Side-chain swaps in an antibody Fv against a bacterial winged helix-turn-helix transcriptional regulator

Target sequence (residues unprefixed): MVQTTINKRFDAHLGVHGISFSEFIIMFHLSIAPQQKLRRIDLAGRVGLTASGITRLLAPMEKIGLIEKETNQRDARVSLVRLSNTGTKILGEASLTLEHAATSILQNADNESLEALHRLLNNLGATIE

Starting Fv (heavy chain H:, light chain L:, each numbered sequentially): VH: QVQLQESGAEVMKPGASVKISCKATGYNFRWYWIEWMKQRPGGGLEYIGEILGLYGRTYYNEKFKGKATFTADTSSNTAYMQLSSLTSEDSAVYYCARLDTPLAYWGQGTTLTVSS VL: DIELTQSPATLSVTPGDSVSLSCRASQSVGKKLHWYQQKSHEPPRLLIKYASELVSGIPSRFSGSGSGTDFTLSINSVETEDFGMYFCGQDAGLPPTFGGGTKLEIK

The predicted pose of the binder on its target:
Amino acid sequence: MVQTTINKRFDAHLGVHGISFSEFIIMFHLSIAPQQKLRRIDLAGRVGLTASGITRLLAPMEKIGLIEKETNQRDARVSLVRLSNTGTKILGEASLTLEHAATSILQNADNESLEALHRLLNNLGATIE
Amino acid sequence: QVQLQESGAEVMKPGASVKISCKATGYNFRWYWIEWMKQRPGGGLEYIGEILGLYGRTYYNEKFKGKATFTADTSSNTAYMQLSSLTSEDSAVYYCARLDTPLAYWGQGTTLTVSS
Amino acid sequence: DIELTQSPATLSVTPGDSVSLSCRASQSVGKKLHWYQQKSHEPPRLLIKYASELVSGIPSRFSGSGSGTDFTLSINSVETEDFGMYFCGQDAGLPPTFGGGTKLEIK
Repeated sequence: MVQTTINKRFDAHLGVHGISFSEFIIMFHLSIAPQQKLRRIDLAGRVGLTASGITRLLAPMEKIGLIEKETNQRDARVSLVRLSNTGTKILGEASLTLEHAATSILQNADNESLEALHRLLNNLGATIE
Repeated sequence: QVQLQESGAEVMKPGASVKISCKATGYNFRWYWIEWMKQRPGGGLEYIGEILGLYGRTYYNEKFKGKATFTADTSSNTAYMQLSSLTSEDSAVYYCARLDTPLAYWGQGTTLTVSS
Repeated sequence: DIELTQSPATLSVTPGDSVSLSCRASQSVGKKLHWYQQKSHEPPRLLIKYASELVSGIPSRFSGSGSGTDFTLSINSVETEDFGMYFCGQDAGLPPTFGGGTKLEIK
């Protein structure tokens, strides 16, 4: 319940940027990869989604220009997904929004909200060190 | 406006180390990779690697592992490249560039001359 | 690594001539091939992105074509300011790589 509540609050805050929390997480994982690129299957693994799940999320993101596909004609699993210039800009702006949202959660926090926030921060920072 | 300012030209002796800086202005430094390239006289560019201002994540071209070391200082919006164990083959112009698709924002270049 | 081979190495022309510069990739890069101009003691300047998209502020005498492995930069009616080095670069693969360059010089 606390995780679901925190996700709903982050989705609501990210709406001004035209993205969902799931889209933010995809963009974050792309941003910390070299050249801001990952194979589709590797991206799915990092965000904890199936191949069909990642494909479903990536399609609208590509249409609004947040990512670019670098498709191999014969095998979509090895195709690269890249964060676009627009995607990097939106990610930076959205990160500030999430920082403000996280601060609001801490000011109103109960133990369940704090644990959910800790898990969010670990997800965003898990690959740093 | 995005600007990358590199440190000045260096003349070094073989075996020494040198640290080249790349100061970024006009954008949110922490969210963009800085790429480093080497260009020998009359030659093309070689990708050395890149560093992300956020968390100091690095990636090195295999050819430059052990030669180049990247650091970043987010308080000064500056990326650094250290080149170690210099030889005459390290004499080149070194560029930093902010990662874009494609690259559009380049530093002015740092000329390194390694001579005995 | 994806190798980019540029030809010719040097192209000597008179202002007003039209020229074509070639870049060949060792494997397909799709449209992720970009063209740069570099004058002495200057960083590269982006001319053409994604094989054929002219960058804002670049004269329309420059154009690009190609896809996959074979790419061409064309300059229609070379001007004196166009002399210098021209490089292709790709960011389809990792690492990104560049061609060895074509020197455009006055005849």

All structures and binding effects here come from computation, not from measurement.

Round 1. H:Thr101→Asp with L:Gly93→Tyr scores far below the starting design. In that parent, H:Thr101 in CDR-H3 packs against Arg82 and hydrogen-bonds to Asn85, while L:Gly93 in CDR-L3 grazes Lys37. The variant has no reliable pose, so neither the added charge nor the bulky ring can be singled out.

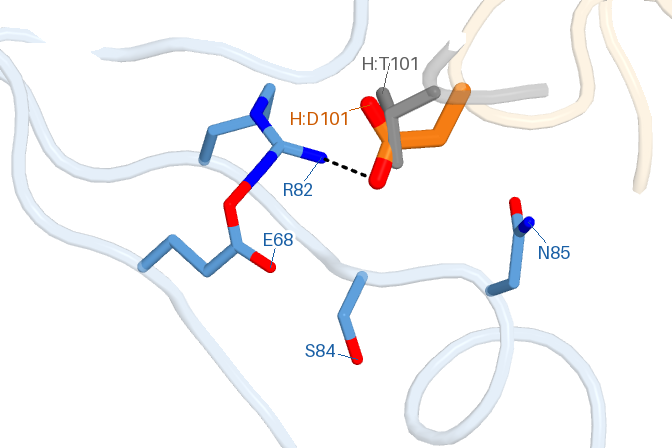
H:Thr101→Asp near target Glu68, Arg82, Ser84 and Asn85, with the old side chain gray, the new one orange and target residues blue. Dashes in these pictures mark polar contacts in a single prediction; the text counts only contacts that most of the models share.

Round 2. H:Leu54→Val and H:Arg57→Val, both in CDR-H2, give weaker predicted binding. Position 54 loses its light touch on Phe28, and H:Val57 only brushes Ile32, where the arginine packs and bonds to the backbone. H:Trp31 also loses Phe28 and Leu91, suggesting a looser fit against the target's helices.

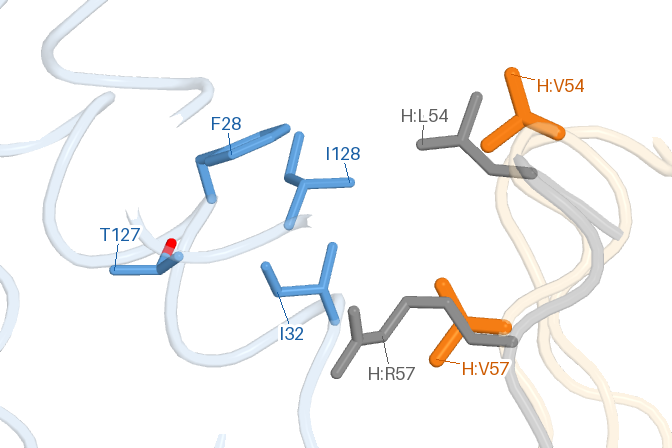
H:Arg57→Val and H:Leu54→Val with target Phe28, Ile32, Thr127 and Ile128.

Round 3. With H:Leu52→Phe and H:Asp100→Ala, the design falls far below the parent. The original residues rest against Ile32 and Asn85, respectively, and the variant cannot be placed with confidence. Phenylalanine may crowd Ile32, or alanine may support CDR-H3 poorly.

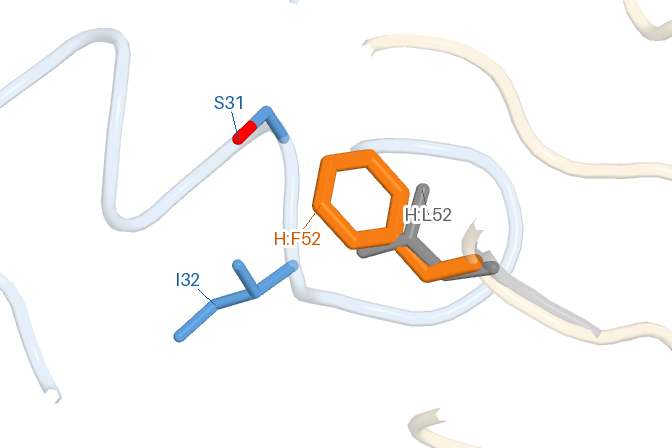
H:Leu52→Phe beside target Ser31 and Ile32.

Round 4. H:Tyr32→Ser plus L:Ala92→Lys is predicted to bind much more weakly. In the parent, H:Tyr32 in CDR-H1 packs against Thr88, and the L:Ala92 backbone bonds to Lys37. No dependable pose emerges. Losing the ring and bringing a positive charge near Lys37 are both plausible costs.

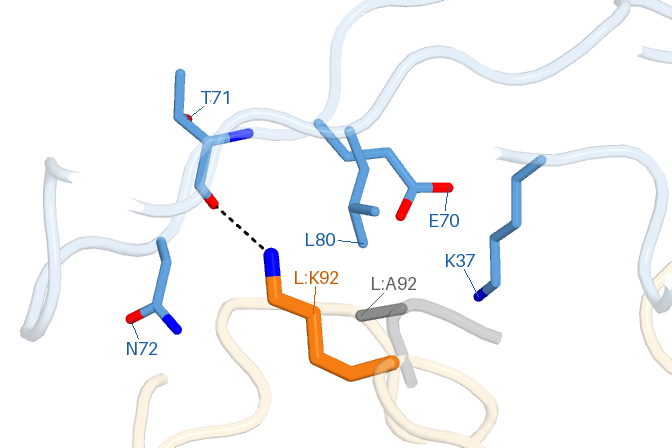
L:Ala92→Lys with target Lys37, Glu70 and Asn72.

Round 5. H:Tyr55→His with L:Lys32→Arg scores above the parent and replaces it. H:His55 trades packing on Phe28 and Ile128 for hydrogen bonds to the backbone of Asn122 and Asn123. In CDR-L1, L:Arg32 keeps the salt bridges to Glu68 and Glu70 and adds packing against Arg82, despite their like charges. Its broad guanidinium group may suit the paired carboxylates, although the two swaps share the credit.

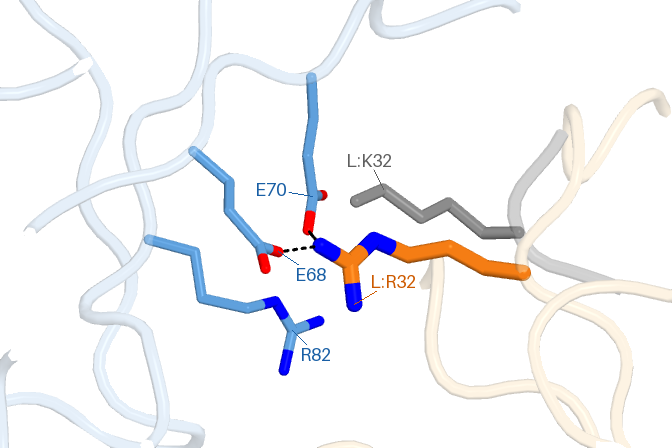
L:Lys32→Arg with target Glu68, Glu70 and Arg82.

Round 6. H:Arg57→Asn, H:Thr101→Gln and L:Gly93→Asp are together predicted to tighten binding, and all three enter the parent. H:Gln101 retains the backbone bond to Asn85 and spreads its packing across Arg82, Ser84 and Asn85. L:Asp93 forms a new salt bridge with Arg74, while H:Asn57 gives up most of the contact with Ile32. Nearby, L:Ser28 gains a hydrogen bond to Gln73. The longer neutral side chain and the new charge pair probably outweigh the lost packing.

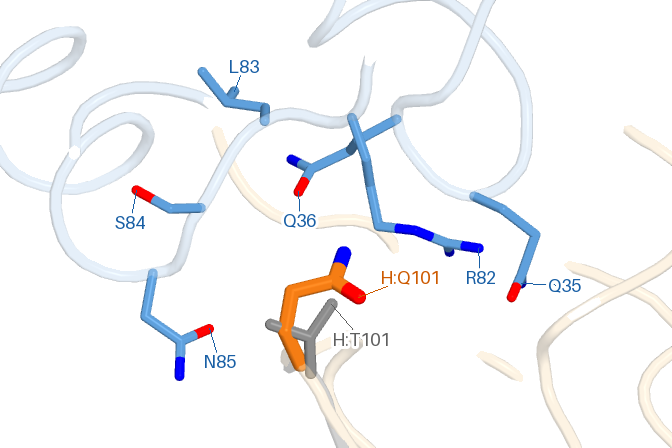
H:Thr101→Gln with target Gln36, Arg82, Ser84 and Asn85.

Round 7. H:Asp100→Lys with L:Tyr50→Phe scores far below the parent and leaves the pose uncertain. H:Asp100 only skims Asn85, as CDR-L2's L:Tyr50 does Glu68. Such slight contacts do not explain so large a drop.

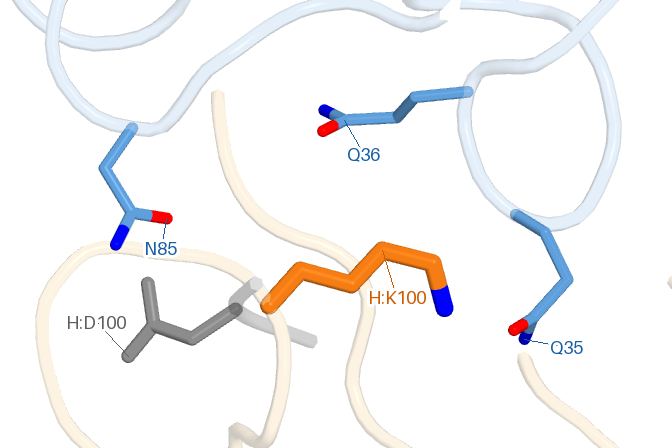
H:Asp100→Lys, laid onto the parent's pose, with target Gln35, Gln36 and Asn85.

Round 8. After H:Tyr59→Ile and L:Leu94→Gly, predicted binding is much weaker. The parent's H:Tyr59 packs against Pro34 and its L:Leu94 against Gln35, neighbors in one target loop. The variant has no trustworthy pose, perhaps because smaller residues leave that loop less enclosed.

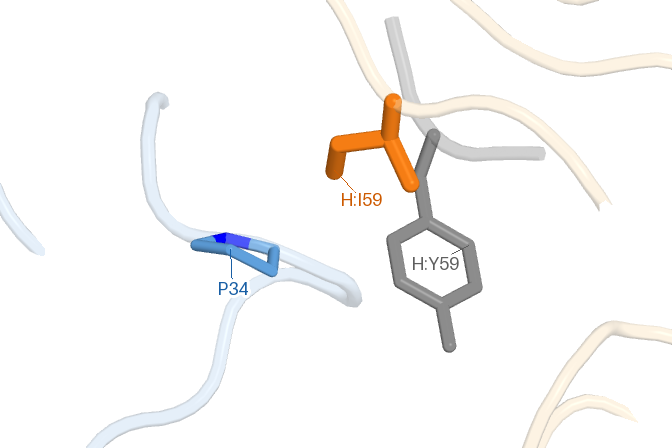
H:Tyr59→Ile beside target Pro34.

Round 9. The triple swap H:Arg30→Tyr, H:Glu50→Val and L:Arg32→Gln lands far below the parent, without a reliable pose. It removes the charges that pair H:Arg30 with Glu99 and L:Arg32 with Glu68 and Glu70, along with the carboxylate through which H:Glu50 bonds to Gln35. Any of these losses could matter.

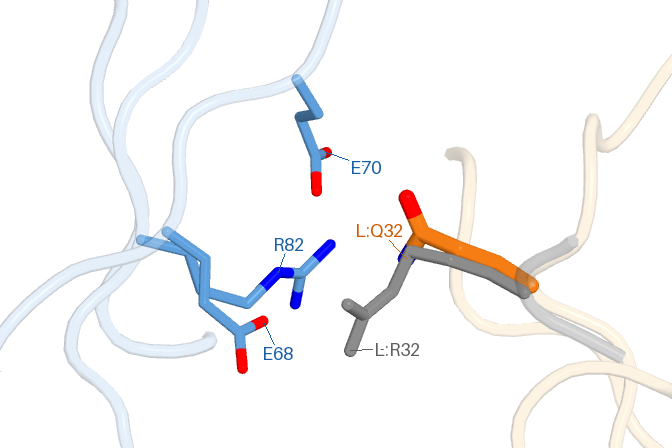
L:Arg32→Gln, laid onto the parent's pose, with target Glu68, Glu70 and Arg82.

Round 10. H:His55→Asn with L:Ala92→Ser is predicted to bind more tightly and becomes the parent. H:Asn55 drops the histidine's contacts with Asn122 and Asn123 and merely grazes Ile32. L:Ser92 keeps the backbone bond to Lys37, and the L:Ser28 backbone gains one to Arg74. That bond may help, but the contacts do not clearly account for the gain.

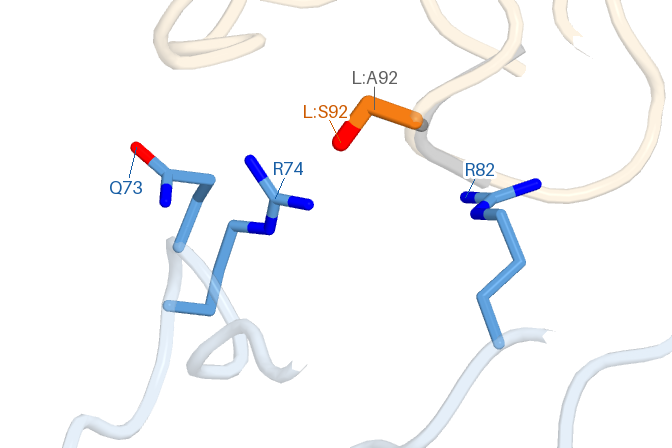
L:Ala92→Ser with target Gln73, Arg74 and Arg82.

Round 11. H:Asp100→Tyr and L:Arg32→Pro put the design far below the parent. L:Pro32 packs against Glu70 but cannot form the arginine's two salt bridges. H:Tyr100 finds no lasting partner, and the adjacent H:Gln101 loses Ser84 and its backbone bond to Asn85. A new salt bridge from L:Asp91 to Arg82 apparently does not compensate.

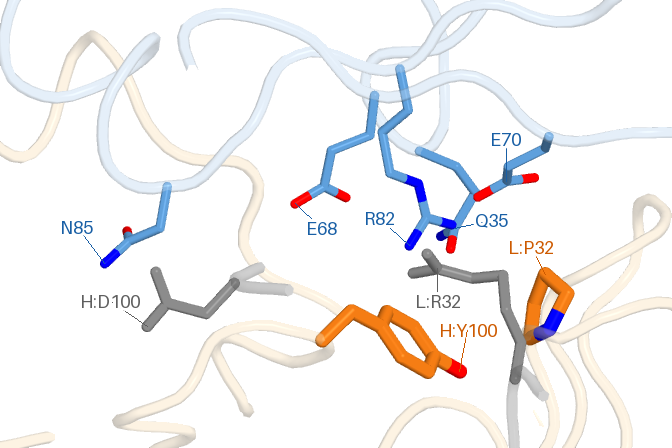
L:Arg32→Pro and H:Asp100→Tyr with target Glu68, Glu70, Arg82 and Asn85.

Round 12. Combining H:Trp33→Tyr, H:Glu35→Phe and L:Asp93→Asn gives much weaker predicted binding. In the parent, H:Trp33 packs along Ile32, Ala33 and Pro34 and bonds to the backbone of Ser31 and Ala33. H:Glu35 bonds to Gln35, and L:Asp93 pairs with Arg74. The variant's pose is unresolved, plausibly because a smaller ring and two lost carboxylates disturb several anchors at once.

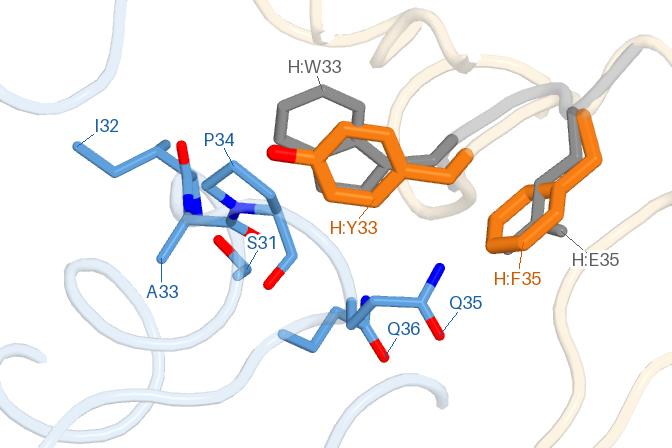
H:Trp33→Tyr and H:Glu35→Phe, laid onto the parent's pose, with target Ser31 through Gln36.

Round 13. H:Tyr32→Leu with L:Gly30→Ala scores below the parent. Leucine still packs against Thr88, but neighboring H:Trp31 loses Gly92. L:Ala30 lacks the glycine's backbone bond to Gln73, and L:Ser28 loses its bond to Arg74, although L:Gln27 gains one. The added methyl group may shift CDR-L1 against this target loop.

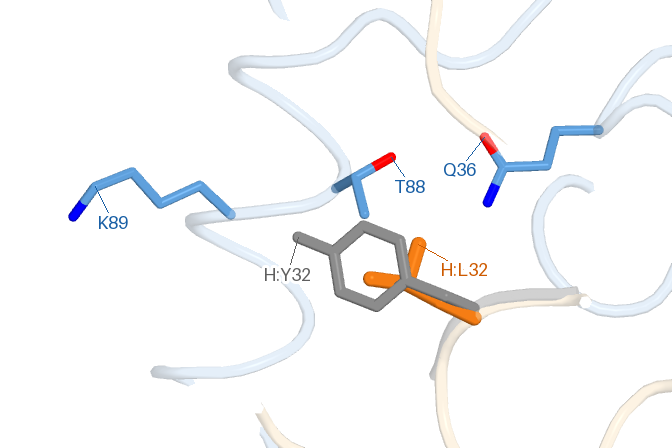
H:Tyr32→Leu with target Gln36, Thr88 and Lys89.

Round 14. Predicted binding weakens with H:Trp31→Met and L:Arg32→Lys. Methionine keeps Leu91 and Gly92 but loses the tryptophan's packing on Phe28 and Ser95 and its hydrogen bond to Ser95. L:Lys32 bridges only to Glu70 and lies near the like charges of Lys37 and Arg82. Both replacements seem to cover their sites less fully.

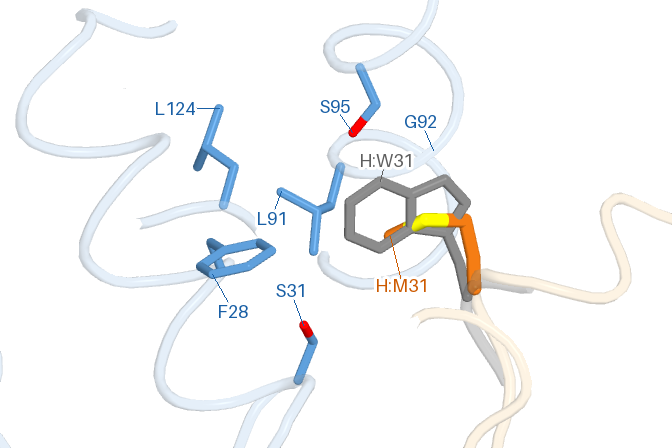
H:Trp31→Met with target Phe28, Leu91, Gly92 and Ser95.

Round 15. H:Glu50→Ser with L:Asp91→Ala scores below the parent. H:Ser50, probably too short, loses both hydrogen bonds to Gln35. The backbone bond from L:91 moves from Arg82 to Lys37. L:Arg32 also loses Glu68, and H:Gln101 exchanges its hold on Ser84 and Asn85 for a bond to Gln36, suggesting that the effects spread beyond the swapped sites.

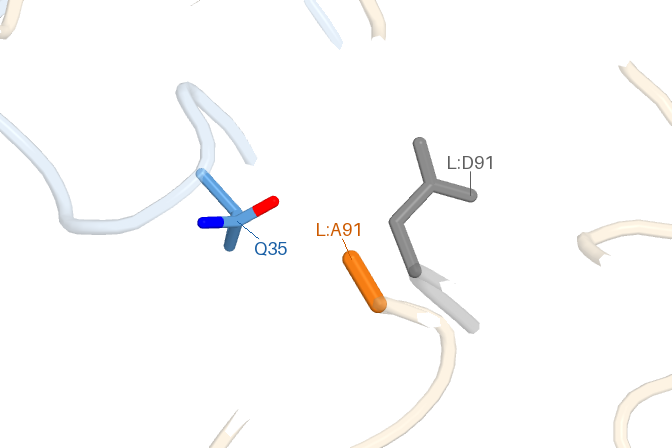
L:Asp91→Ala near target Gln35.

The best design is that of round 10, which scores far above the start and has a confidently predicted interface. It carries H:Tyr55→Asn, H:Arg57→Asn, H:Thr101→Gln, L:Lys32→Arg, L:Ala92→Ser and L:Gly93→Asp.

Final Fv: VH: QVQLQESGAEVMKPGASVKISCKATGYNFRWYWIEWMKQRPGGGLEYIGEILGLNGNTYYNEKFKGKATFTADTSSNTAYMQLSSLTSEDSAVYYCARLDQPLAYWGQGTTLTVSS VL: DIELTQSPATLSVTPGDSVSLSCRASQSVGKRLHWYQQKSHEPPRLLIKYASELVSGIPSRFSGSGSGTDFTLSINSVETEDFGMYFCGQDSDLPPTFGGGTKLEIK

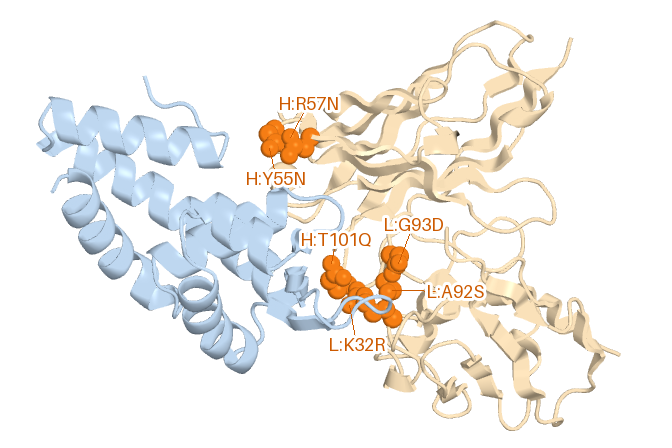
The final complex, with the target pale blue, the binder pale orange and side chains that differ from the start as orange spheres.

Because every round combines swaps, the preference at each position is an inference. Along the target's helices, the predictions favor tryptophan at H:31 against Phe28, Leu91, Gly92 and Ser95, tyrosine at H:32 against Thr88, and arginine at H:30 opposite Glu99. The stretch from Ser31 to Gln36 suits packing by H:Trp33, H:Leu52, H:Tyr59, H:Leu99 and L:Leu94, with H:Glu35 and H:Glu50 hydrogen-bonding to Gln35. Small polar asparagines suit H:55 and H:57, the latter bonding to the Ile32 backbone in the final model.

Across the strands and adjoining loops, the predictions favor arginine at L:32 for Glu68 and Glu70, aspartate at L:93 for Arg74, and neutral glutamine at H:101 along Arg82, Ser84 and Asn85. Small residues at L:30 and L:92 go with backbone bonds to Gln73 and Lys37. The predictions disfavor shrinking the aromatic anchors, removing the charged partners of Gln35, Glu68 and Glu70, and placing large side chains at L:92 or L:93. They also favor leaving H:Asp100 alone: it makes little contact, yet every design that replaces it scores far below its parent.